The target was 2-oxo-4-hydroxy-4-carboxy-5-ureidoimidazoline decarboxylase from Gammaproteobacteria, an enzyme of uric acid breakdown. Its sequence was: MTDQLSVSMGFQVLEGMFDAKPSAMTKETFISVFGSVYEHSAWVAEQAWQAMDHKNSLTDYDQKEHLARLLFDVVEQSTNDTKLALLRAHPDLAGKAALAGEVTQDSSNEQAGAGLDQCSPEELMRFTDYNDRYKSRFGFPFIMAVKGATKEAILSAFEQRVDHSPQEEFKMAMRQVHQIARFRLAEK

The site was a patch of helical surface and adjoining loops, which a 67-residue minibinder faced with its first two helices and the loop between them. The starting design was: QPLSDAAAQRRAEAIFRRYATFMKEKFGGLWERLFRWFLRQEGLNEEQINRFLRSPRFRELLREFEQ

Predicted structure:
Amino acid sequence: MTDQLSVSMGFQVLEGMFDAKPSAMTKETFISVFGSVYEHSAWVAEQAWQAMDHKNSLTDYDQKEHLARLLFDVVEQSTNDTKLALLRAHPDLAGKAALAGEVTQDSSNEQAGAGLDQCSPEELMRFTDYNDRYKSRFGFPFIMAVKGATKEAILSAFEQRVDHSPQEEFKMAMRQVHQIARFRLAEK
Amino acid sequence: QPLSDAAAQRRAEAIFRRYATFMKEKFGGLWERLFRWFLRQEGLNEEQINRFLRSPRFRELLREFEQ
């Protein structure tokens, strides 16, 4: 099988099968395990389940790359309003919700991995200013798949992306949402 | 080494003066949680933080800030 989605979007192929295979799950278990892959958007996993069940093809999706592709397609086939709601469901990096402990465990782990739980006061002020400026310009939070990133890399990405056109940044934000989902799937 | 109580008080006051506007404007009701987080980064332990937040000096700083 060619991984044309991964090549066309620049994603690294997800190797291997899930530890707990979708083919061995109930719908309820599948939604519990995969419903948070897209931030606060369990409807993505629900629609993916419906598609797999309709085709009687659950075993095809025991491979990580295959489920990642299906979830991507579910999101990309949704309306622009639905995609915008998905973007707006994400927490700010180093933001109020994260400091209050009001983000998901996945988001908390991802931000901690980038050192965002260790910001100096001055760094936090910079992230807060950037988050406000970005949201004012684009109407959704700055989204970046931060696995393996440093605070400096995140700030540099912010500076480059804030000057994008709205259309360019909507596409970039969606790409980051998909990359986050793929990182989350890789851990399963 | 743990901070002396006097050094902890001086650092806590300096942090409040420098960042109070930012904390209150950007974090609203979460500002005290953020302030505690900043104080931990400056080396205060929980006893020192609680003592400062209960102190007459801190109440004075709050009144001064709200003028």
């Amino acid at each position: 099988m060619t991984d044309q989605l991964s090549v066309s979007m620049g994603f690294q192929v997800l190797e291997g099968m899930f530890d707990a295979k979708p083919s061995a799950m109930t719908k309820e278990t599948f939604i519990s395990v995969f419903g948070s892959v897209y931030e606060h958007s369990a409807w993505v996993a629900e629609q993916a389940w419906q598609a797999m069940d309709h085709k009687n093809s659950l075993t095809d999706y025991d491979q990580k790359e295959h489920l990642a592709r299906l979830l991507f397609d579910v999101v990309e086939q949704s309306t622009n309003d639905t995609k915008l709601a998905l973007l707006r469901a994400h927490p700010d990096l180093a933001g109020k919700a994260a400091l209050a402990g009001e983000v998901t465990q996945d988001s908390s782990n991802e931000q901690a991995g980038a050192g965002l739980d260790q910001c100096s006061p001055e760094e936090l002020m910079r992230f807060t200013d950037y988050n406000d400026r970005y949201k004012s310009r684009f109407g959704f939070p700055f989204i970046m798949a931060v696995k393996g990133a440093t605070k400096e890399a995140i700030l540099s990405a912010f500076e480059q992306r804030v000057d994008h056109s709205p259309q360019e940044e909507f596409k970039m934000a969606m790409r980051q949402v998909h990359q986050i989902a793929r990182f989350r799937l890789a851990e399963k | 080494q743990p901070l002396s109580d006097a050094a902890a008080q001086r650092r806590a006051e300096a942090i409040f003066r420098r960042y109070a506007t930012f904390m209150k404007e950007k974090f609203g009701g979460l500002w005290e949680r953020l302030f505690r987080w900043f104080l931990r980064q400056e080396g205060l332990n929980e006893e020192q933080i609680n003592r400062f937040l209960r102190s007459p000096r801190f109440r004075e700083l709050l009144r001064e800030f709200e003028q």

All structures and effects were computed, and none was confirmed by experiment. Each mutant was made from the running best, initially the starting design, and compared with it.

The first mutant, R33F, replaced binder Arg33 in helix 2, which only grazed target Leu99 and Ala100. It underperformed in silico and could not be placed on the target with confidence. So little original contact did not explain the loss.

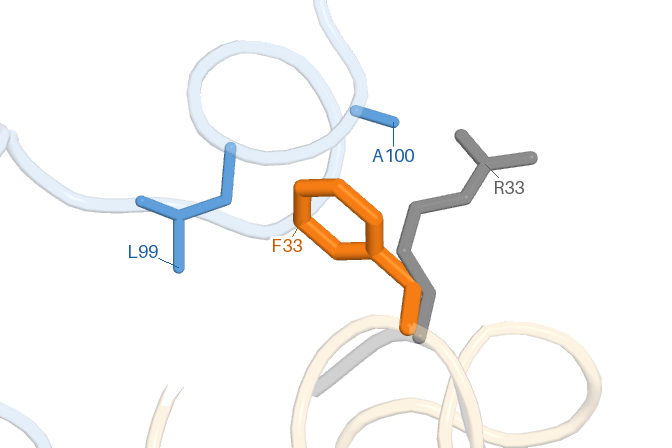
R33F beside target Leu99 and Ala100, with the old side chain gray, the new one orange and target residues blue. Here and below, any dashes link polar atoms that lie close in one sampled model; the text counts only contacts that most of the models share.

K26Q altered binder Lys26 in helix 1, which lay against target Thr128 and formed a salt bridge with Asp132. The mutation was predicted to be deleterious, and no reliable complex emerged. Glutamine can form hydrogen bonds but has no charge, so losing the ion pair was the likely cause.

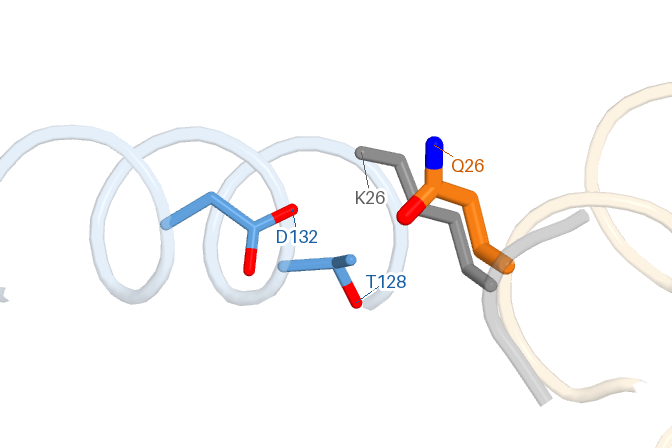
K26Q with target Thr128 and Asp132.

R33E/L34M/W37F/E42H changed four binder residues in helix 2. Arg33 had brushed target Leu99 and Ala100, Leu34 had rested on target Leu99 and Leu124, Trp37 had met target Gln118, and Glu42 had no lasting contact. The mutant underperformed by a wide margin in silico. Its position on the target was uncertain, and no single mutation could be blamed.

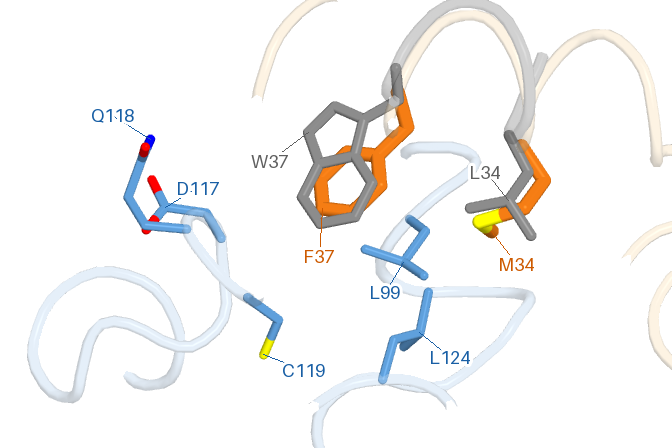
W37F and L34M with target Leu99, Asp117, Gln118, Cys119 and Leu124.

F22V replaced binder Phe22, a helix 1 ring that lay across target Leu124, Met125 and Thr128. This mutant underperformed in silico and gave no trustworthy bound structure. Valine was probably too short to span those three residues, and its branching near the backbone also suits helices less well.

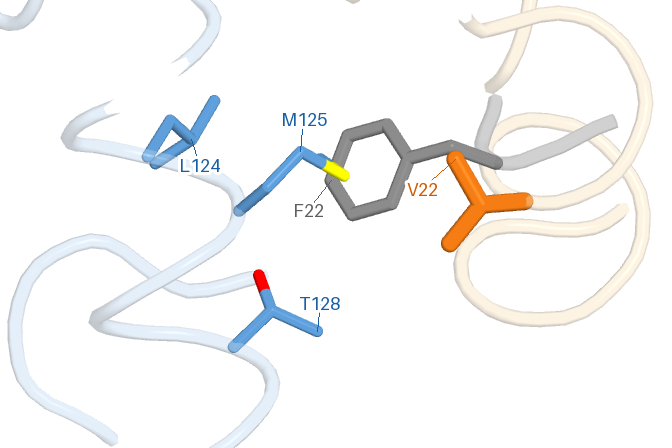
F22V with target Leu124, Met125 and Thr128.

L34M was then made alone, where binder Leu34 touched target Leu99 and Leu124. It was predicted to be deleterious, with the binding geometry left unresolved. Both side chains are hydrophobic, so shape may have mattered, methionine being longer, unbranched and more flexible.

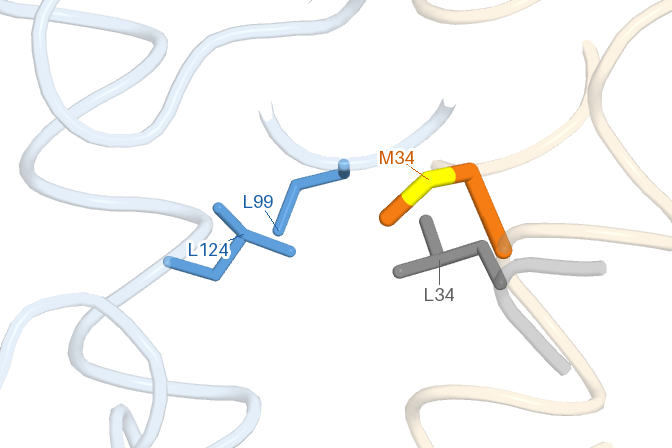
L34M with target Leu99 and Leu124.

F22M/K26L/L34P/W37N involved both contacting helices. Binder Phe22 had covered target Leu124, Met125 and Thr128, and binder Lys26 had reached target Thr128 and Asp132. Binder Leu34 had met target Leu99 and Leu124, and binder Trp37 had met target Gln118. The combination was predicted to be strongly deleterious and yielded no dependable complex. Proline tends to break helices and leucine cannot form a salt bridge, but the four effects could not be separated.

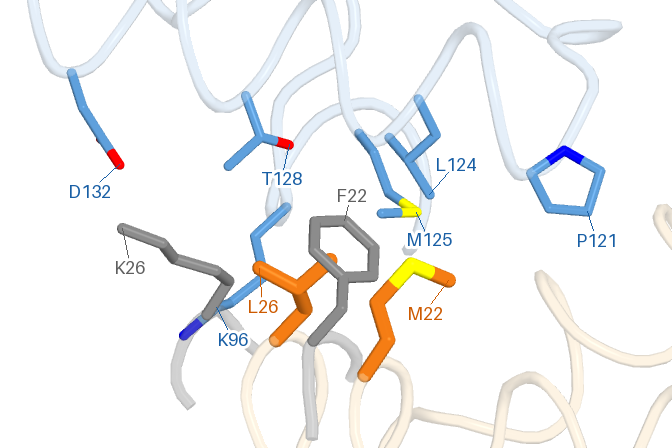
F22M and K26L with target Lys96, Pro121, Leu124, Met125, Thr128 and Asp132.

Q41H changed binder Gln41 in helix 2, which made only glancing contact with target Gln118 and Cys119. The mutant outperformed the starting design in silico and became the running best. His41 settled against target Ser120 and Pro121, where a loop entered a helix. Its flat ring plausibly gave the proline a better packing surface than a flexible amide had.

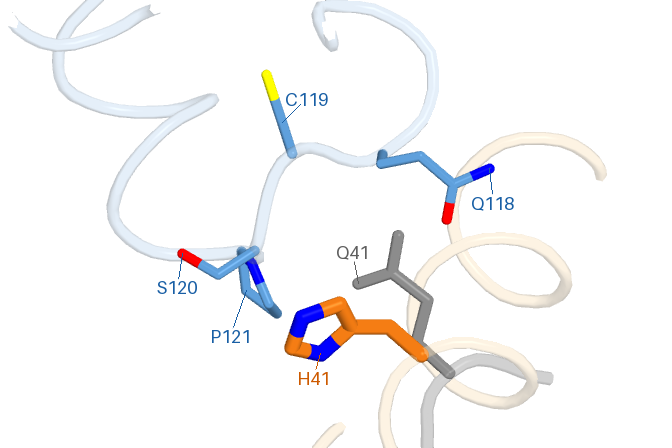
Q41H with target Gln118, Cys119, Ser120 and Pro121.

I15T/L30I/L34I/N45T came next. Binder Leu30, in the connecting loop, had touched target Lys96 and Ala100, and binder Leu34 had touched target Leu99 and Leu124. The binder's Ile15 in helix 1 and Asn45 in a later loop had no persistent partners. The set was predicted to be beneficial, and all four mutations joined Q41H in the running best.

Ile30 added target Leu99 to its contacts, whereas Ile34 only skimmed its two leucines, and neither threonine engaged the target steadily. Packing was lost between binder Tyr19 and target Glu122, and between binder Arg33 and target Leu99. The wider coverage by Ile30 may have helped, but no mutant isolated it.

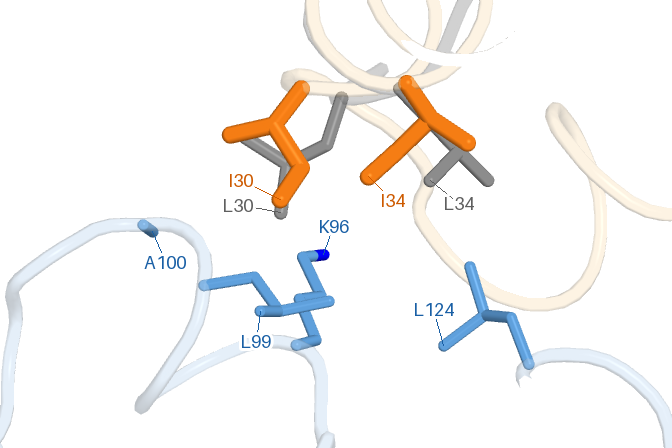
L30I and L34I with target Lys96, Leu99, Ala100 and Leu124.

K26L returned to binder Lys26, still lying on target Thr128 and paired with Asp132. The mutant underperformed severely in silico and could not be positioned reliably. Leucine offers hydrocarbon for packing but nothing to pair with a carboxylate. Together with K26Q, this suggested that the position needed its positive charge.

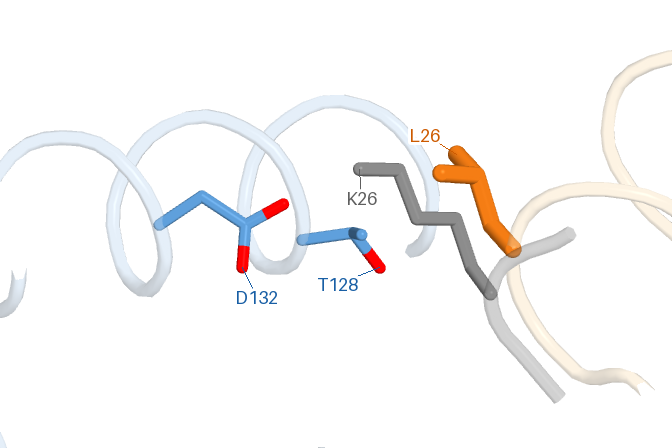
K26L with target Thr128 and Asp132.

W37M replaced binder Trp37, which in the running best contacted target Leu99, Asp117, Gln118 and Cys119 and hydrogen-bonded to the Cys119 backbone. The mutant greatly outperformed the running best in silico and took its place. Met37 touched only target Gln118 and Cys119, but binder Arg33 gained packing against target Ala100, and binder Phe38 against target Ser120. A slimmer, more pliable side chain may have let helix 2 sit better along the target loop. A residue's own contacts were thus an incomplete guide to its value.

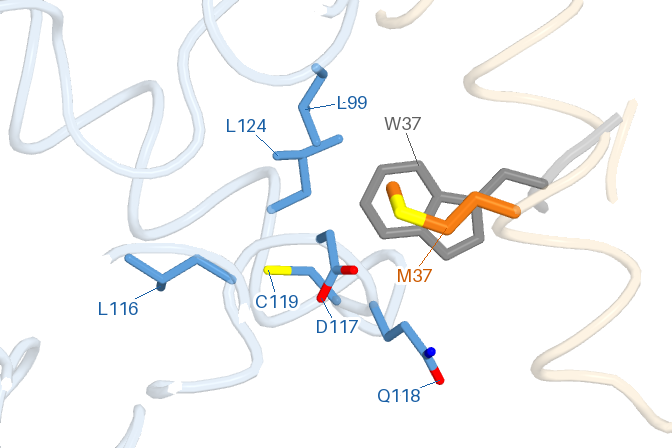
W37M with target Leu99, Leu116, Asp117, Gln118, Cys119 and Leu124.

Y19I changed binder Tyr19 in helix 1, which leaned on target Pro121 and Met125 and hydrogen-bonded to Glu122. The predicted effect was strongly deleterious. Ile19 retained only the contact with Met125, presumably because it had neither the ring's reach toward the proline nor a hydroxyl for the glutamate.

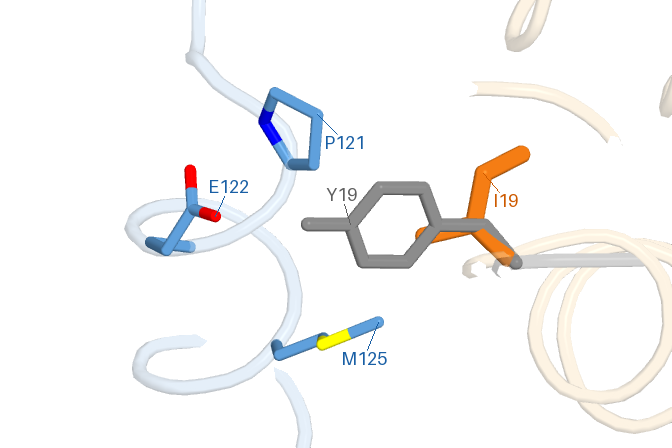
Y19I with target Pro121, Glu122 and Met125.

I30Q placed a polar residue in the binder's loop, where Ile30 had nestled against target Lys96, Leu99 and Ala100. It underperformed in silico. Gln30 kept Lys96 and Ala100 but lost Leu99. Binder Arg33 also lost a hydrogen bond to the backbone of target Ala100, and binder Phe38 lost contact with target Ser120. An amide probably suited this nonpolar patch less well, with consequences that spread along helix 2.

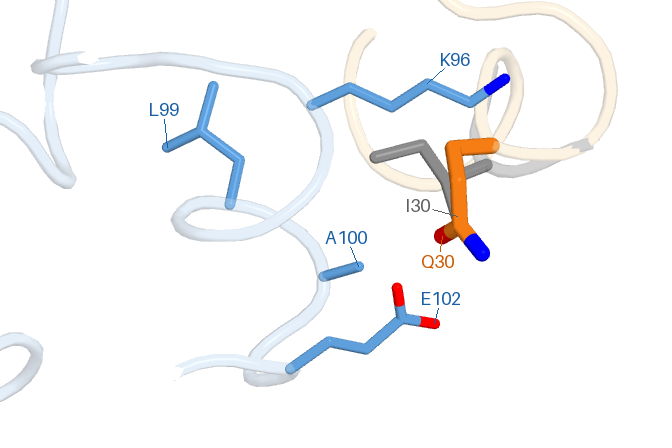
I30Q with target Lys96, Leu99, Ala100 and Glu102.

F22W enlarged the ring of binder Phe22, which covered target Leu124, Met125 and Thr128. The mutation was predicted to be neutral, and the running best kept phenylalanine. Trp22 met the same three residues. Read alongside F22V, this suggested that the surface favored a broad side chain but gained nothing from a second ring.

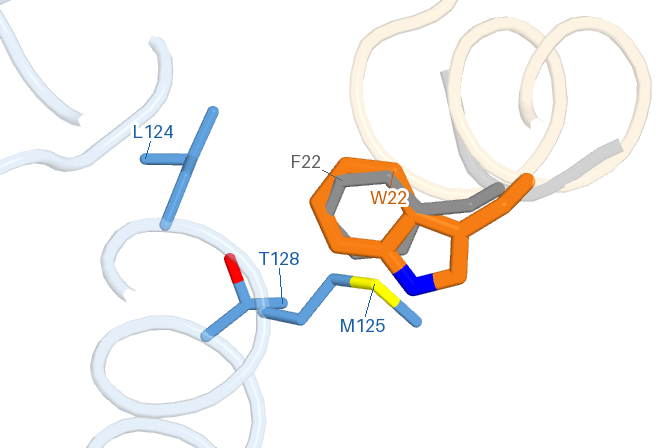
F22W with target Leu124, Met125 and Thr128.

F22I/F27E/R33A/F38A changed that same Phe22 and three other binder residues. Phe27 in helix 1 had pressed against target Lys96, Leu99 and Leu124. Arg33 had touched target Ala100 and hydrogen-bonded to the backbone there and at Leu99, while Phe38 in helix 2 had covered target Ser120, Pro121 and Leu124. In silico the mutant underperformed heavily, leaving no credible bound arrangement. Removing three rings and placing a charge near leucines probably undermined the hydrophobic interface, though each mutation's share remained unknown.

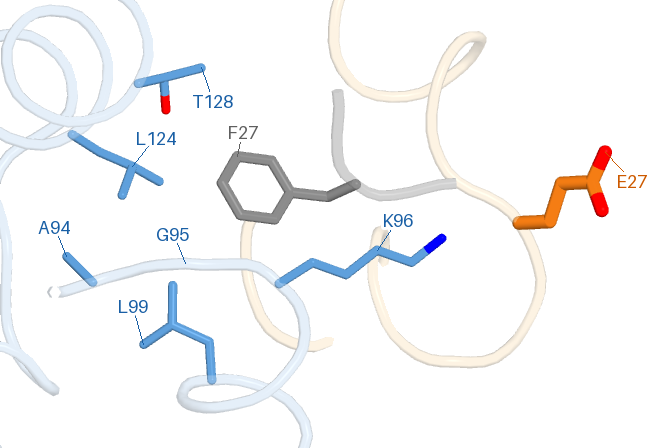
F27E, laid onto the earlier design's pose, with target Ala94, Gly95, Lys96, Leu99, Leu124 and Thr128.

Y19R revisited binder Tyr19, with its ring on target Pro121 and Met125 and its hydrogen bond to Glu122. It was predicted to be deleterious. Arg19 kept both packing partners and formed a salt bridge with Glu122, so the contacts alone did not explain the result. Perhaps an ion pair on a flexible chain could not make up for the fit of a rigid ring.

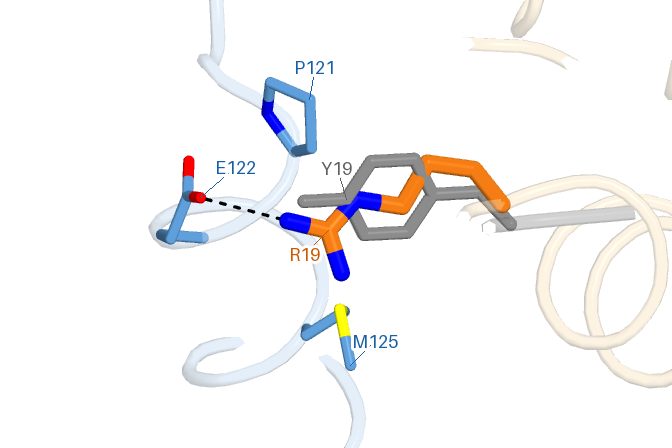
Y19R with target Pro121, Glu122 and Met125.

F38V shortened binder Phe38, which lay over target Ser120, Pro121 and Leu124. The mutant underperformed by a large margin in silico. Val38 reached only Pro121. Binder Ile34 also lost target Leu124, and binder Met37 lost target Gln118 and Cys119, suggesting that the ring had helped seat this whole stretch of helix 2.

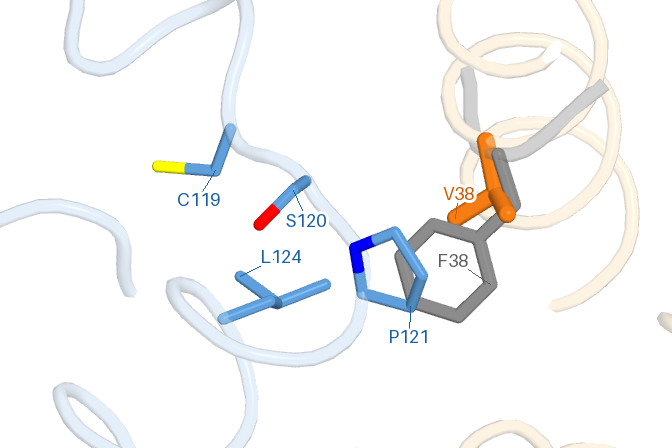
F38V with target Cys119, Ser120, Pro121 and Leu124.

The overall best design carried I15T/L30I/L34I/W37M/Q41H/N45T. It far outperformed the start in silico, and its interface was predicted with confidence. Its sequence was: QPLSDAAAQRRAEATFRRYATFMKEKFGGIWERIFRMFLRHEGLTEEQINRFLRSPRFRELLREFEQ

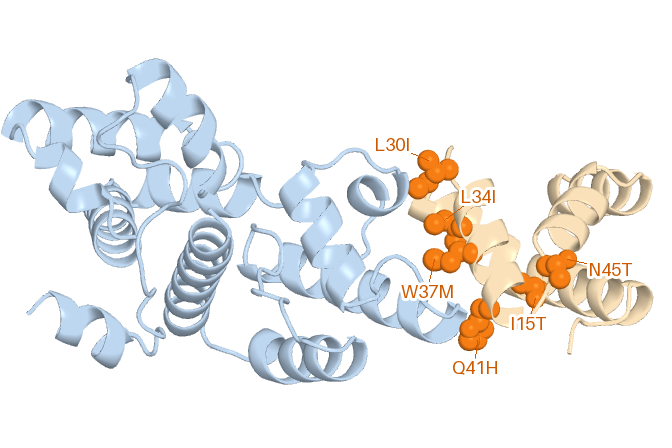
The whole final complex, with the target pale blue, the binder pale orange and side chains that differ from the start as orange spheres.

For this target, the predictions favored aromatic side chains over the helical surface of Pro121, Leu124, Met125 and Thr128. On the binder, that meant Phe38, phenylalanine or tryptophan at 22, and Tyr19, which also hydrogen-bonded to target Glu122. Binder Phe27, Ile30 and Ile34 extended the hydrophobic cover around target Leu99, although Phe27 was never changed alone and the isoleucines arrived within a group. Along the target stretch from Gln118 to Pro121, the preferred binder residues were a flexible methionine at 37 and a histidine ring at 41. Binder Lys26 supplied the positive charge opposite target Asp132, and binder Arg33 reached the target backbone at Leu99 and Ala100.

The predictions disfavored small branched residues at binder positions 19, 22 and 38, and uncharged residues at 26. They also argued against glutamine at 30, phenylalanine at 33, methionine at 34, the bulk of tryptophan at 37, and trading the ring of Tyr19 for an arginine salt bridge.